How does a small protein cover a surface that is partly oily and partly polar? The site on this target, a peptidoglycan-binding protein from an unclassified Streptomyces, mixes aromatic and aliphatic side chains with hydroxyls and charges. A binder must shield the oily groups from water without stranding polar groups that need partners.

Target sequence: MLRQGDSGPAVVELQQRLAQLSLYRGRADGRYDGDVADAVRTFQSWTGVDSDPPGVYGAPTRRALESMTRQP

Starting binder, a 94-residue minibinder: GKKPINVTPEEAEKMTVKELIELLKEAGYTNFFKALQKYEKGEATLKDIMKNNEEAKELKELAKKSPALAILYINLMKAVEEDPSEVAKYLASQ

Here is the predicted structure of the unmutated complex.
């Protein structure tokens, strides 16, 4: 589970996958900032993922995002 | 039934909203567009069709088949959220 304030390689992968869908335009710097949280929230809203808190990248959101993107 | 859709990620990124609507309709993905036409007629609210996304279920399953198809789905949802009346009026003009 990843959220605002987190950092590391998992956040880099998240950023890269969000970029494949044109939902994130910042650097893939491994920092879960407000822009990452906004992109996750938008993805959840448009795909109907409601089992994670908005802007929080839990297992349901991760499964949906990984099913729609290529491993970077 | 549904027809296969063969697009590259690059094609999906460059496709206009009108082109993607026509592609999806020709392939048999029509349920969300029917819901959007109800919105244009004043028979549904945008909140209802965006939140109760059962009519978009077939599009969500399509989006899982490839990143190119996910881009089509995301771009459609973006266009509808930004200007639902424009999309709905285009559908009504066909």
């Amino acid at each position: 589970m990843l959220r605002q304030g987190d950092s590391g390689p998992a956040v880099v992968e998240l950023q890269q996958r969000l970029a494949q869908l044109s939902l994130y335009r910042g650097r893939a710097d491994g920092r879960y900032d407000g822009d990452v949280a906004d992109a996750v929230r938008t993805f959840q809203s448009w795909t109907g993922v409601d089992s994670d808190p908005p802007g929080v990248y839990g297992a349901p959101t991760r499964r949906a995002l990984e099913s729609m993107t290529r491993q970077p | 039934g549904k027809k296969p859709i063969n697009v590259t990620p690059e094609e999906a990124e460059k496709m206009t909203v009108k082109e993607l609507i026509e592609l999806l309709k020709e392939a048999g993905y029509t349920n969300f567009f029917k819901a959007l036409q109800k919105y244009e007629k004043g028979e549904a609210t945008l909140k209802d069709i965006m939140k109760n996304n059962e009519e978009a279920k077939e599009l969500k399953e399509l989006a899982k088949k490839s990143p190119a198809l996910a881009i089509l789905y995301i771009n459609l949802m973006k266009a509808v959220e930004e200007d639902p009346s424009e999309v709905a009026k285009y559908l009504a003009s066909q």

Every structure and outcome here is a computer prediction, untested by experiment. At the start, binder residues Y73, I74, M77, K78 and E81, all on helix 6, gather around the target's W46, while binder K60, K64 and P67 reach target T47, S67, T69 and R70. Each step mutates the running best, and its mutations are carried forward only if it ranks better.

## Step 1: Positions 66, 78 and 81

Problem: What follows from S66V in a binder loop, with K78Y and E81Q on helix 6?

Solution: The design ranks worse. Binder S66 only grazes target M68, but K78 and E81 both lie against target W46, and E81 hydrogen-bonds to it. The variant cannot be placed reliably, so its contacts are unknown and no single mutation can be blamed.

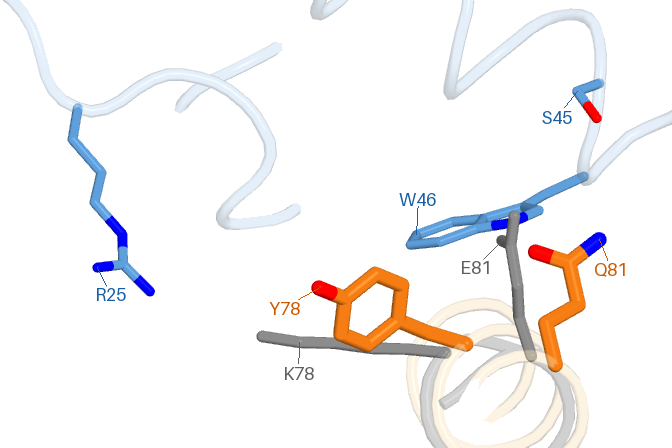
K78Y and E81Q, laid onto the earlier pose near target R25, S45 and W46, with old side chains gray, new ones orange and target residues blue. The close-ups each come from a single predicted structure, whose polar contacts are dashed; only those that persist from model to model count as bonds in the text.

## Step 2: Positions 74 and 81

Problem: Does helix 6 benefit from the smaller side chains of I74A and E81T?

Solution: Computed binding goes down. Both original residues touch target W46, and without them the pose is uncertain. Shorter side chains plausibly leave its ring less well covered.

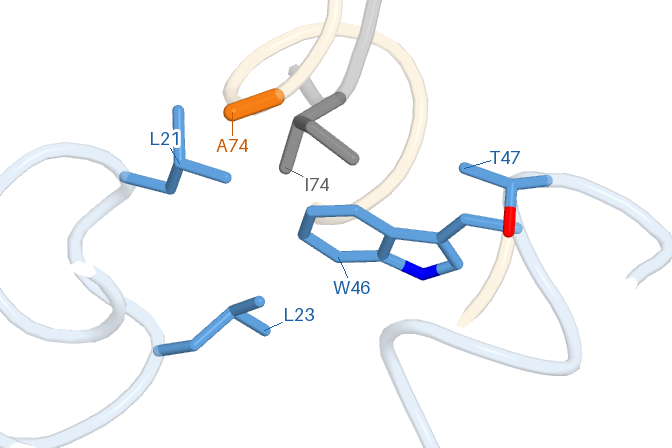
I74A near target L21, L23, W46 and T47.

## Step 3: Positions 70 and 74

Problem: What happens with A70F and I74Q, both on helix 6?

Solution: This pair ranks worse. Binder A70 brushes target L21 and M68, and I74 rests on target W46; the variant has no dependable pose. A ring at 70 may crowd the interface, or a polar amide at 74 may suit its oily surroundings poorly.

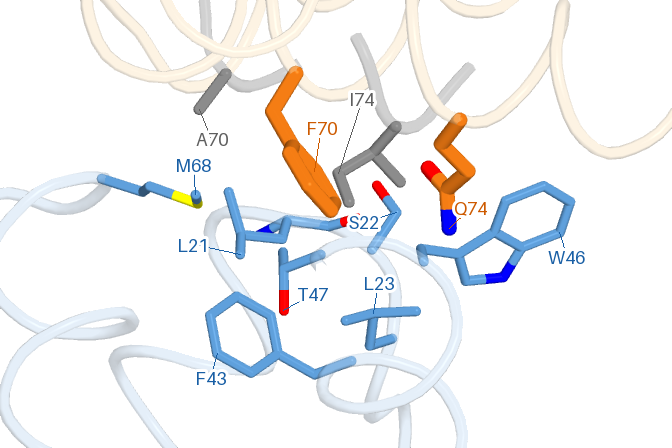
A70F and I74Q among target L21, L23, F43, W46 and M68.

## Step 4: Positions 67 and 74

Problem: How does helix 6 fare with P67V and I74F?

Solution: Computed binding goes up sharply, and both mutations enter the running best. Where I74 meets only target W46, F74 also reaches L21, L23, F43 and T47. Binder V67 keeps proline's contacts with target T69 and R70 and adds M68. Nearby, binder K64 gains a backbone hydrogen bond to target S67, while E81 loses its bond to target W46. The phenyl ring seems to fill a hydrophobic pocket, though valine may share the credit.

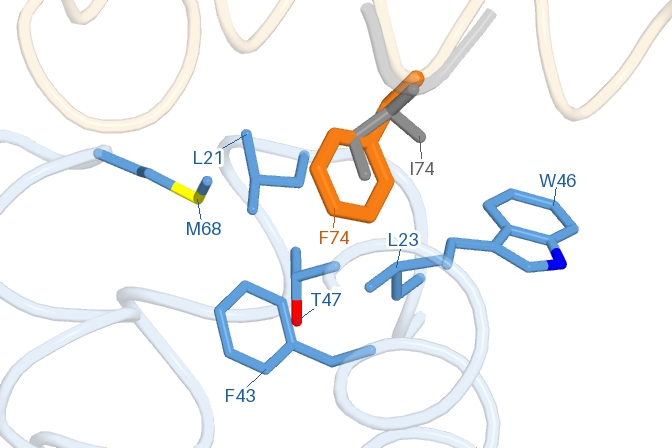
I74F among target L21, L23, F43, W46, T47 and M68.

## Step 5: Positions 64, 81 and 82

Problem: What comes of K64E on helix 5, with E81Q and E82A on helix 6?

Solution: The variant ranks far worse. Binder K64 hydrogen-bonds with target T47 and S67, whereas E64 retains only contact with target M68. Binder Q81 gains a hydrogen bond to target W46, and A82 gives up a faint touch there. The charge reversal is a reasonable suspect, since glutamate cannot donate a hydrogen bond to a backbone carbonyl as lysine can.

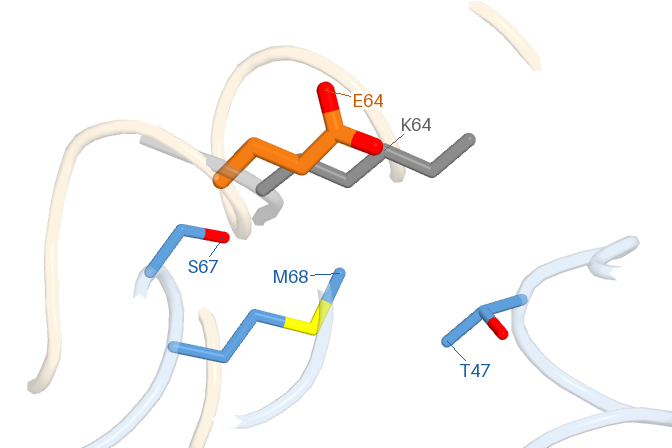
K64E near target T47, S67 and M68.

## Step 6: Positions 60 and 78

Problem: Can tyrosines replace lysines on helices 5 and 6, through K60Y and K78Y?

Solution: Computed binding falls steeply. The lysines lie along target T47 and W46, respectively, and the variant finds no trustworthy pose. Stiff rings may not fit where flexible chains do. K78Y also appears in step 1, but is never tested alone.

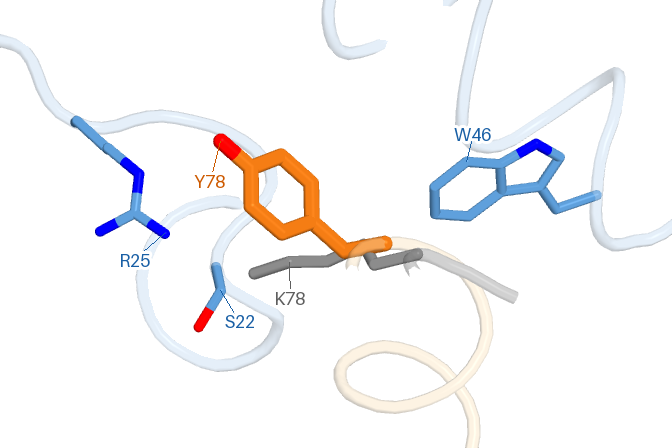
K78Y near target S22, R25 and W46.

## Step 7: Positions 60 and 81

Problem: What about removing charges with K60I on helix 5 and E81Q on helix 6?

Solution: The ranking is essentially unchanged. Binder I60 still touches target T47 and Q81 still touches target W46, although binder K64 loses its backbone bond to target S67. Neither charge appears essential, which also makes E81Q a less likely cause of the earlier drops.

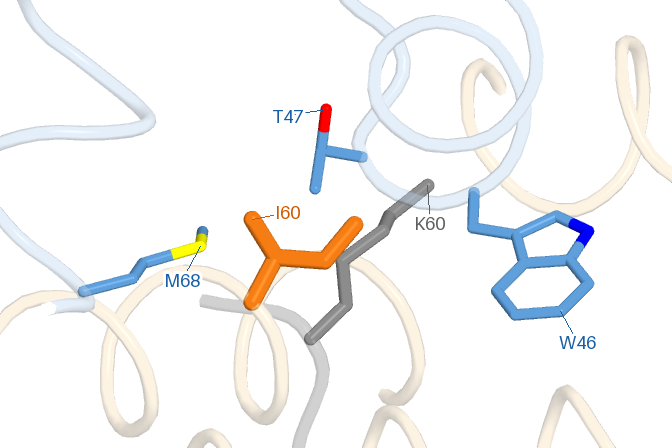
K60I near target W46, T47 and M68.

## Step 8: Positions 9 and 74

Problem: What do P9R on helix 1 and F74Y on helix 6 do?

Solution: The design ranks much worse. Binder P9 sits against target R70 and F74 occupies the pocket; after mutation, the placement is unreliable. Arginine could repel target R70, or tyrosine's hydroxyl could be buried without a partner.

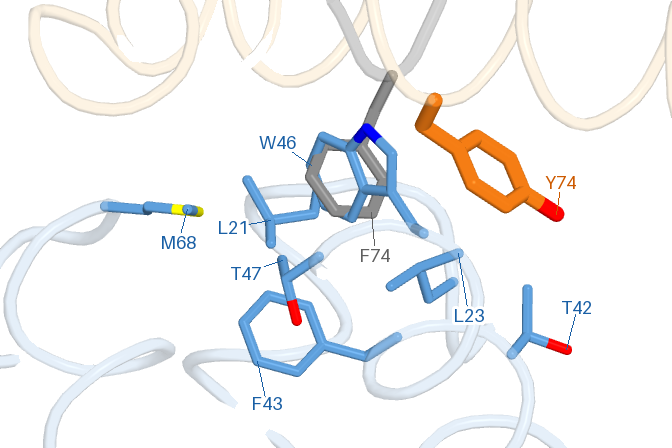
F74Y among target L21, L23, T42, F43, W46, T47 and M68.

## Step 9: Positions 64 and 71

Problem: How do K64L on helix 5 and I71H on helix 6 affect the design?

Solution: Computed binding goes down. Binder L64 keeps contact with target M68 but loses lysine's hydrogen bonds to target T47 and S67. Binder H71 bonds to the backbone of target Q20, which isoleucine merely skims. A new hydrogen bond need not be a net gain, since its partners must first shed water.

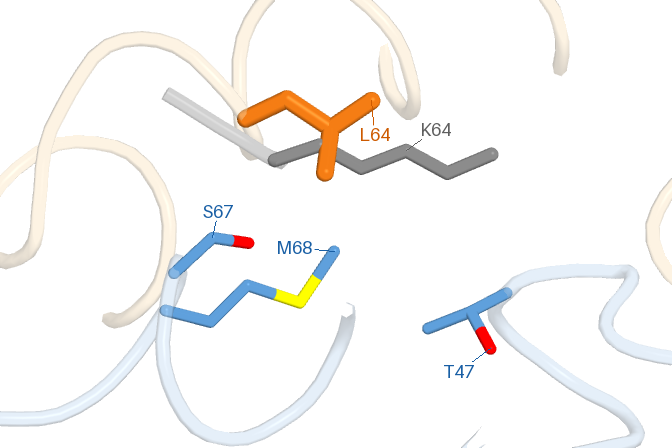
K64L near target T47, S67 and M68.

## Step 10: Positions 70 and 78

Problem: Where does helix 6 end up with A70R and K78L?

Solution: It yields a design that ranks far worse. Binder A70 now nestles against target M68, and K78 against target W46, but the variant's pose is in doubt. Together with step 3, this suggests little room at 70, though leucine at 78 could also be responsible.

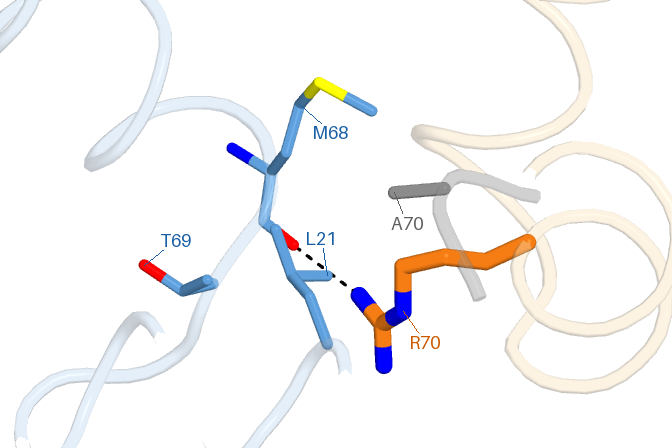
A70R near target L21, M68 and T69.

## Step 11: Positions 63, 71 and 77

Problem: What results from A63V on helix 5, with I71S and M77I on helix 6?

Solution: Computed binding drops a long way. Binder V63 loses alanine's light touch on target M68, S71 remains marginal at target Q20 and L21, and I77 stays on target W46. Elsewhere, binder K64 and A70 let go of target M68, while helix 4 gains contacts with target S45, W46 and D50. The binder seems to tilt away from the methionine, perhaps at a cost.

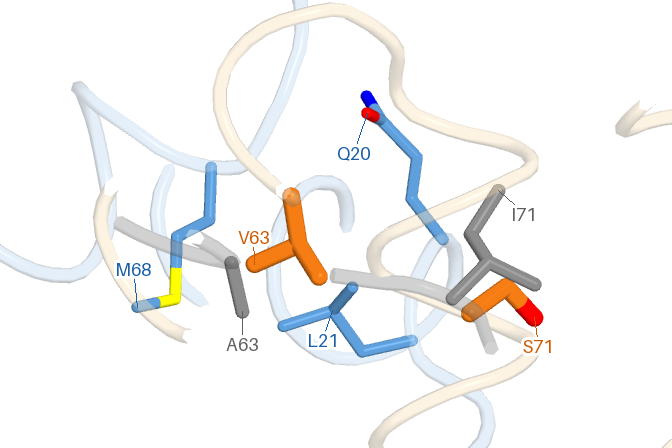
I71S and A63V near target Q20, L21 and M68.

## Step 12: Positions 50 and 71

Problem: What is the effect of M50V on helix 4 and I71V on helix 6?

Solution: The variant ranks better and becomes the running best, with both valines. Binder M50 has no lasting contact, whereas V50 meets target W46 and T47; V71 settles against target L21, which isoleucine only grazes. Binder K51 gains a salt bridge to target D50 and K60 bonds to the backbone of target T47, though K64 loses its backbone bond to target S67. Smaller side chains may let the surfaces approach more closely.

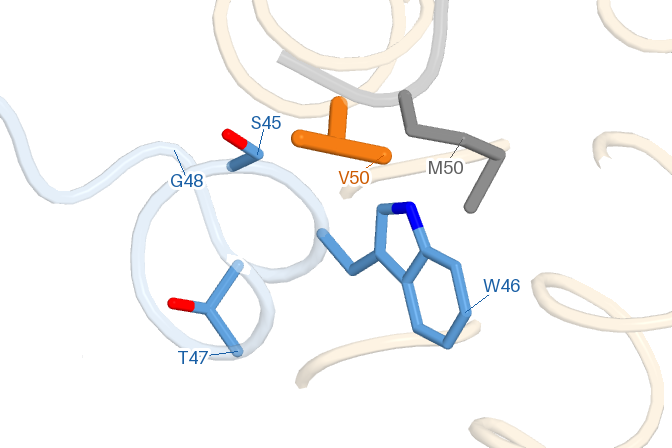
M50V near target S45, W46, T47 and G48, with the old binder laid onto the new pose.

## Step 13: Positions 54 and 64

Problem: How does helix 5 respond to E54K and K64M?

Solution: Computed binding goes down heavily. Position 54 makes no stable target contact before or after, and binder M64 touches target S67 and M68 just as lysine does. Binder K51 loses touch with target G48, and E81 loses a regained hydrogen bond to target W46. These modest changes do not explain so large a drop.

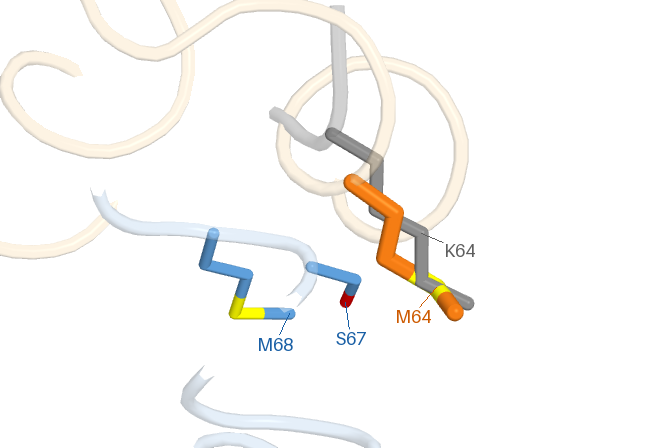
K64M beside target S67 and M68.

## Step 14: Positions 47, 50 and 60

Problem: What do K47Y and V50A on helix 4 bring, together with K60L on helix 5?

Solution: Computed binding goes up, and all three join the running best. Binder K47 touches only target S45; Y47 also covers target G48 and D50, hydrogen-bonding to the latter. Binder A50 preserves valine's contacts, and L60 stays on target T47 without lysine's hydrogen bond. Binder E13 gains a salt bridge to target R70 and K78 bonds to the backbone of target S22, while E81's bond to target W46 goes. The gain cannot be assigned to one mutation.

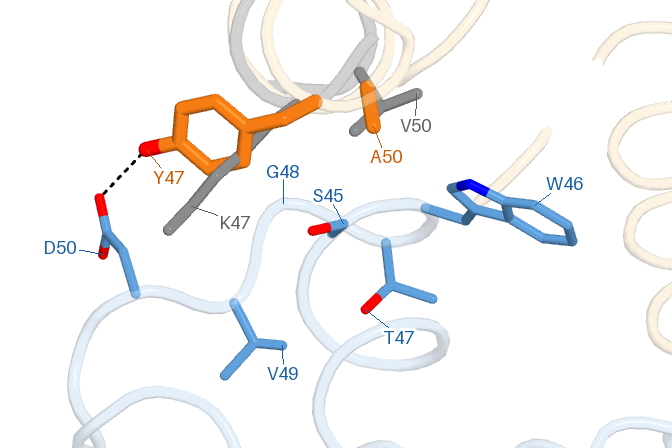
K47Y and V50A along target S45, W46, T47, G48 and D50.

## Step 15: Positions 51 and 63

Problem: What follows from K51E on helix 4 and A63T on helix 5?

Solution: This design ranks far worse. Binder K51's salt bridge to target D50 gives way to two neighboring negative charges, and binder Y47 loses its bond to the same aspartate. Binder T63, like alanine, only skims target S67 and M68. Repulsion is the likeliest explanation, although step 11 also fares poorly with a larger residue at 63.

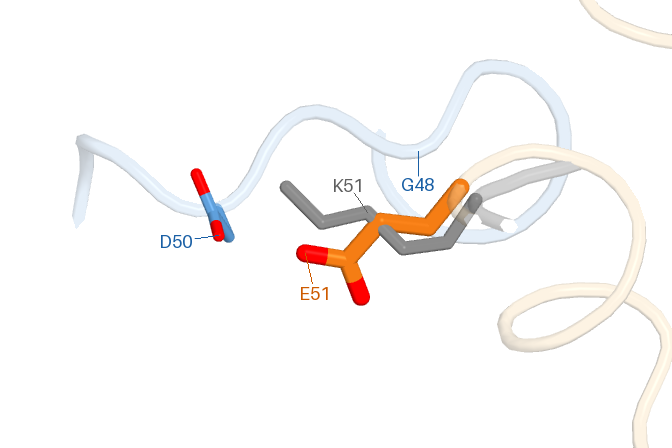
K51E near target G48 and D50.

## Step 16: Positions 47 and 74

Problem: How does the binder fare with Y47K on helix 4 and F74N on helix 6?

Solution: Computed binding plunges. Binder Y47 lies over target S45, G48 and D50, and F74 fills the pocket, now including target M68; the variant cannot be positioned with confidence. A small, polar asparagine would be a poor substitute for a buried phenyl ring.

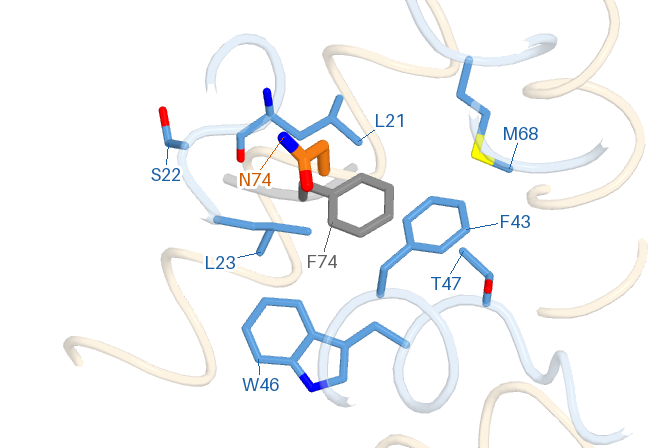
F74N, laid onto the earlier pose among target L21, L23, F43, W46, T47 and M68.

## Step 17: Positions 47 and 64

Problem: What if Y47K is paired instead with K64M on helix 5?

Solution: The ranking holds about level. Binder K47 keeps only target S45, M64 preserves contact with target S67 and M68, and binder K51 regains target G48. Tyrosine thus seems dispensable, pointing to F74N as the trouble in step 16. It also casts suspicion on E54K in step 13, although the surrounding sequence differs.

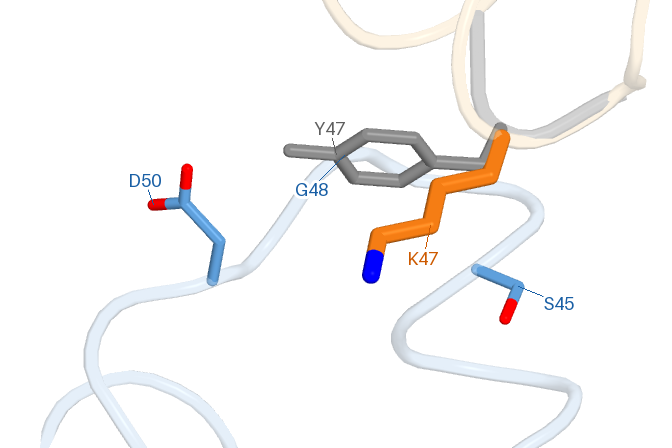
Y47K near target S45, G48 and D50.

## Step 18: Positions 13 and 82

Problem: What changes with E13D on helix 1 and E82K on helix 6?

Solution: Computed binding hardly moves. The shorter D13 loses glutamate's salt bridge to target R70, position 82 stays out of steady contact, and binder A63 gains contact with target M68. That salt bridge appears to contribute little, perhaps because water competes for both charges.

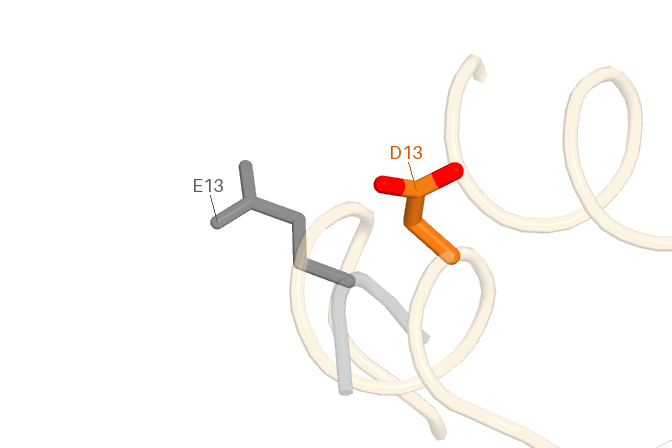
E13D, with the old binder laid onto the new pose and no target residue close enough to draw.

## What this target wants

The overall best comes from step 14. It carries K47Y, M50A, K60L, P67V, I71V and I74F, ranks far better than the start, and has a confidently predicted interface.

Final binder: GKKPINVTPEEAEKMTVKELIELLKEAGYTNFFKALQKYEKGEATLYDIAKNNEEAKELLELAKKSVALAVLYFNLMKAVEEDPSEVAKYLASQ

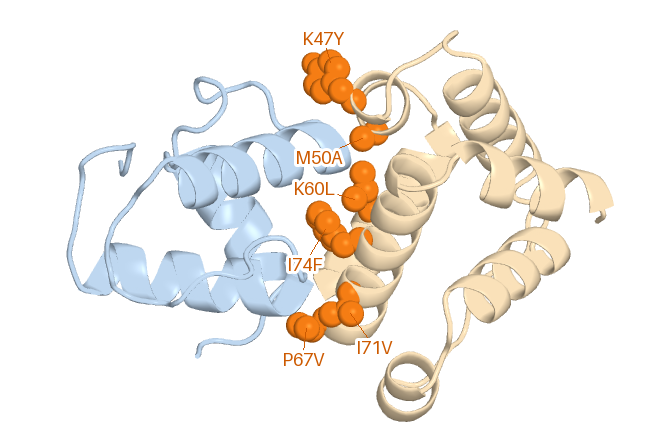
The final complex, target pale blue and binder pale orange, with side chains that differ from the start as orange spheres.

The predictions favor phenylalanine at binder position 74, in the pocket lined by target L21, L23, F43, W46, T47 and M68. Around it, binder L46, A50, Y73, M77, K78 and E81 enclose target W46, with Y73 bonding to its backbone and K78 to that of target S22. Compact nonpolar residues suit binder positions 50, 67, 70 and 71, and a positive charge at 51 complements target D50.

There appears to be latitude elsewhere on the binder: lysine, isoleucine or leucine at 60, tyrosine or lysine at 47, lysine or methionine at 64, and glutamate or glutamine at 81.

The predictions disfavor small or polar replacements at binder 74, bulk at 63 or 70, glutamate at 51 or 64, lysine at 54, and tyrosine or leucine at 78. Each appears only alongside other mutations, so these cautions remain inferences.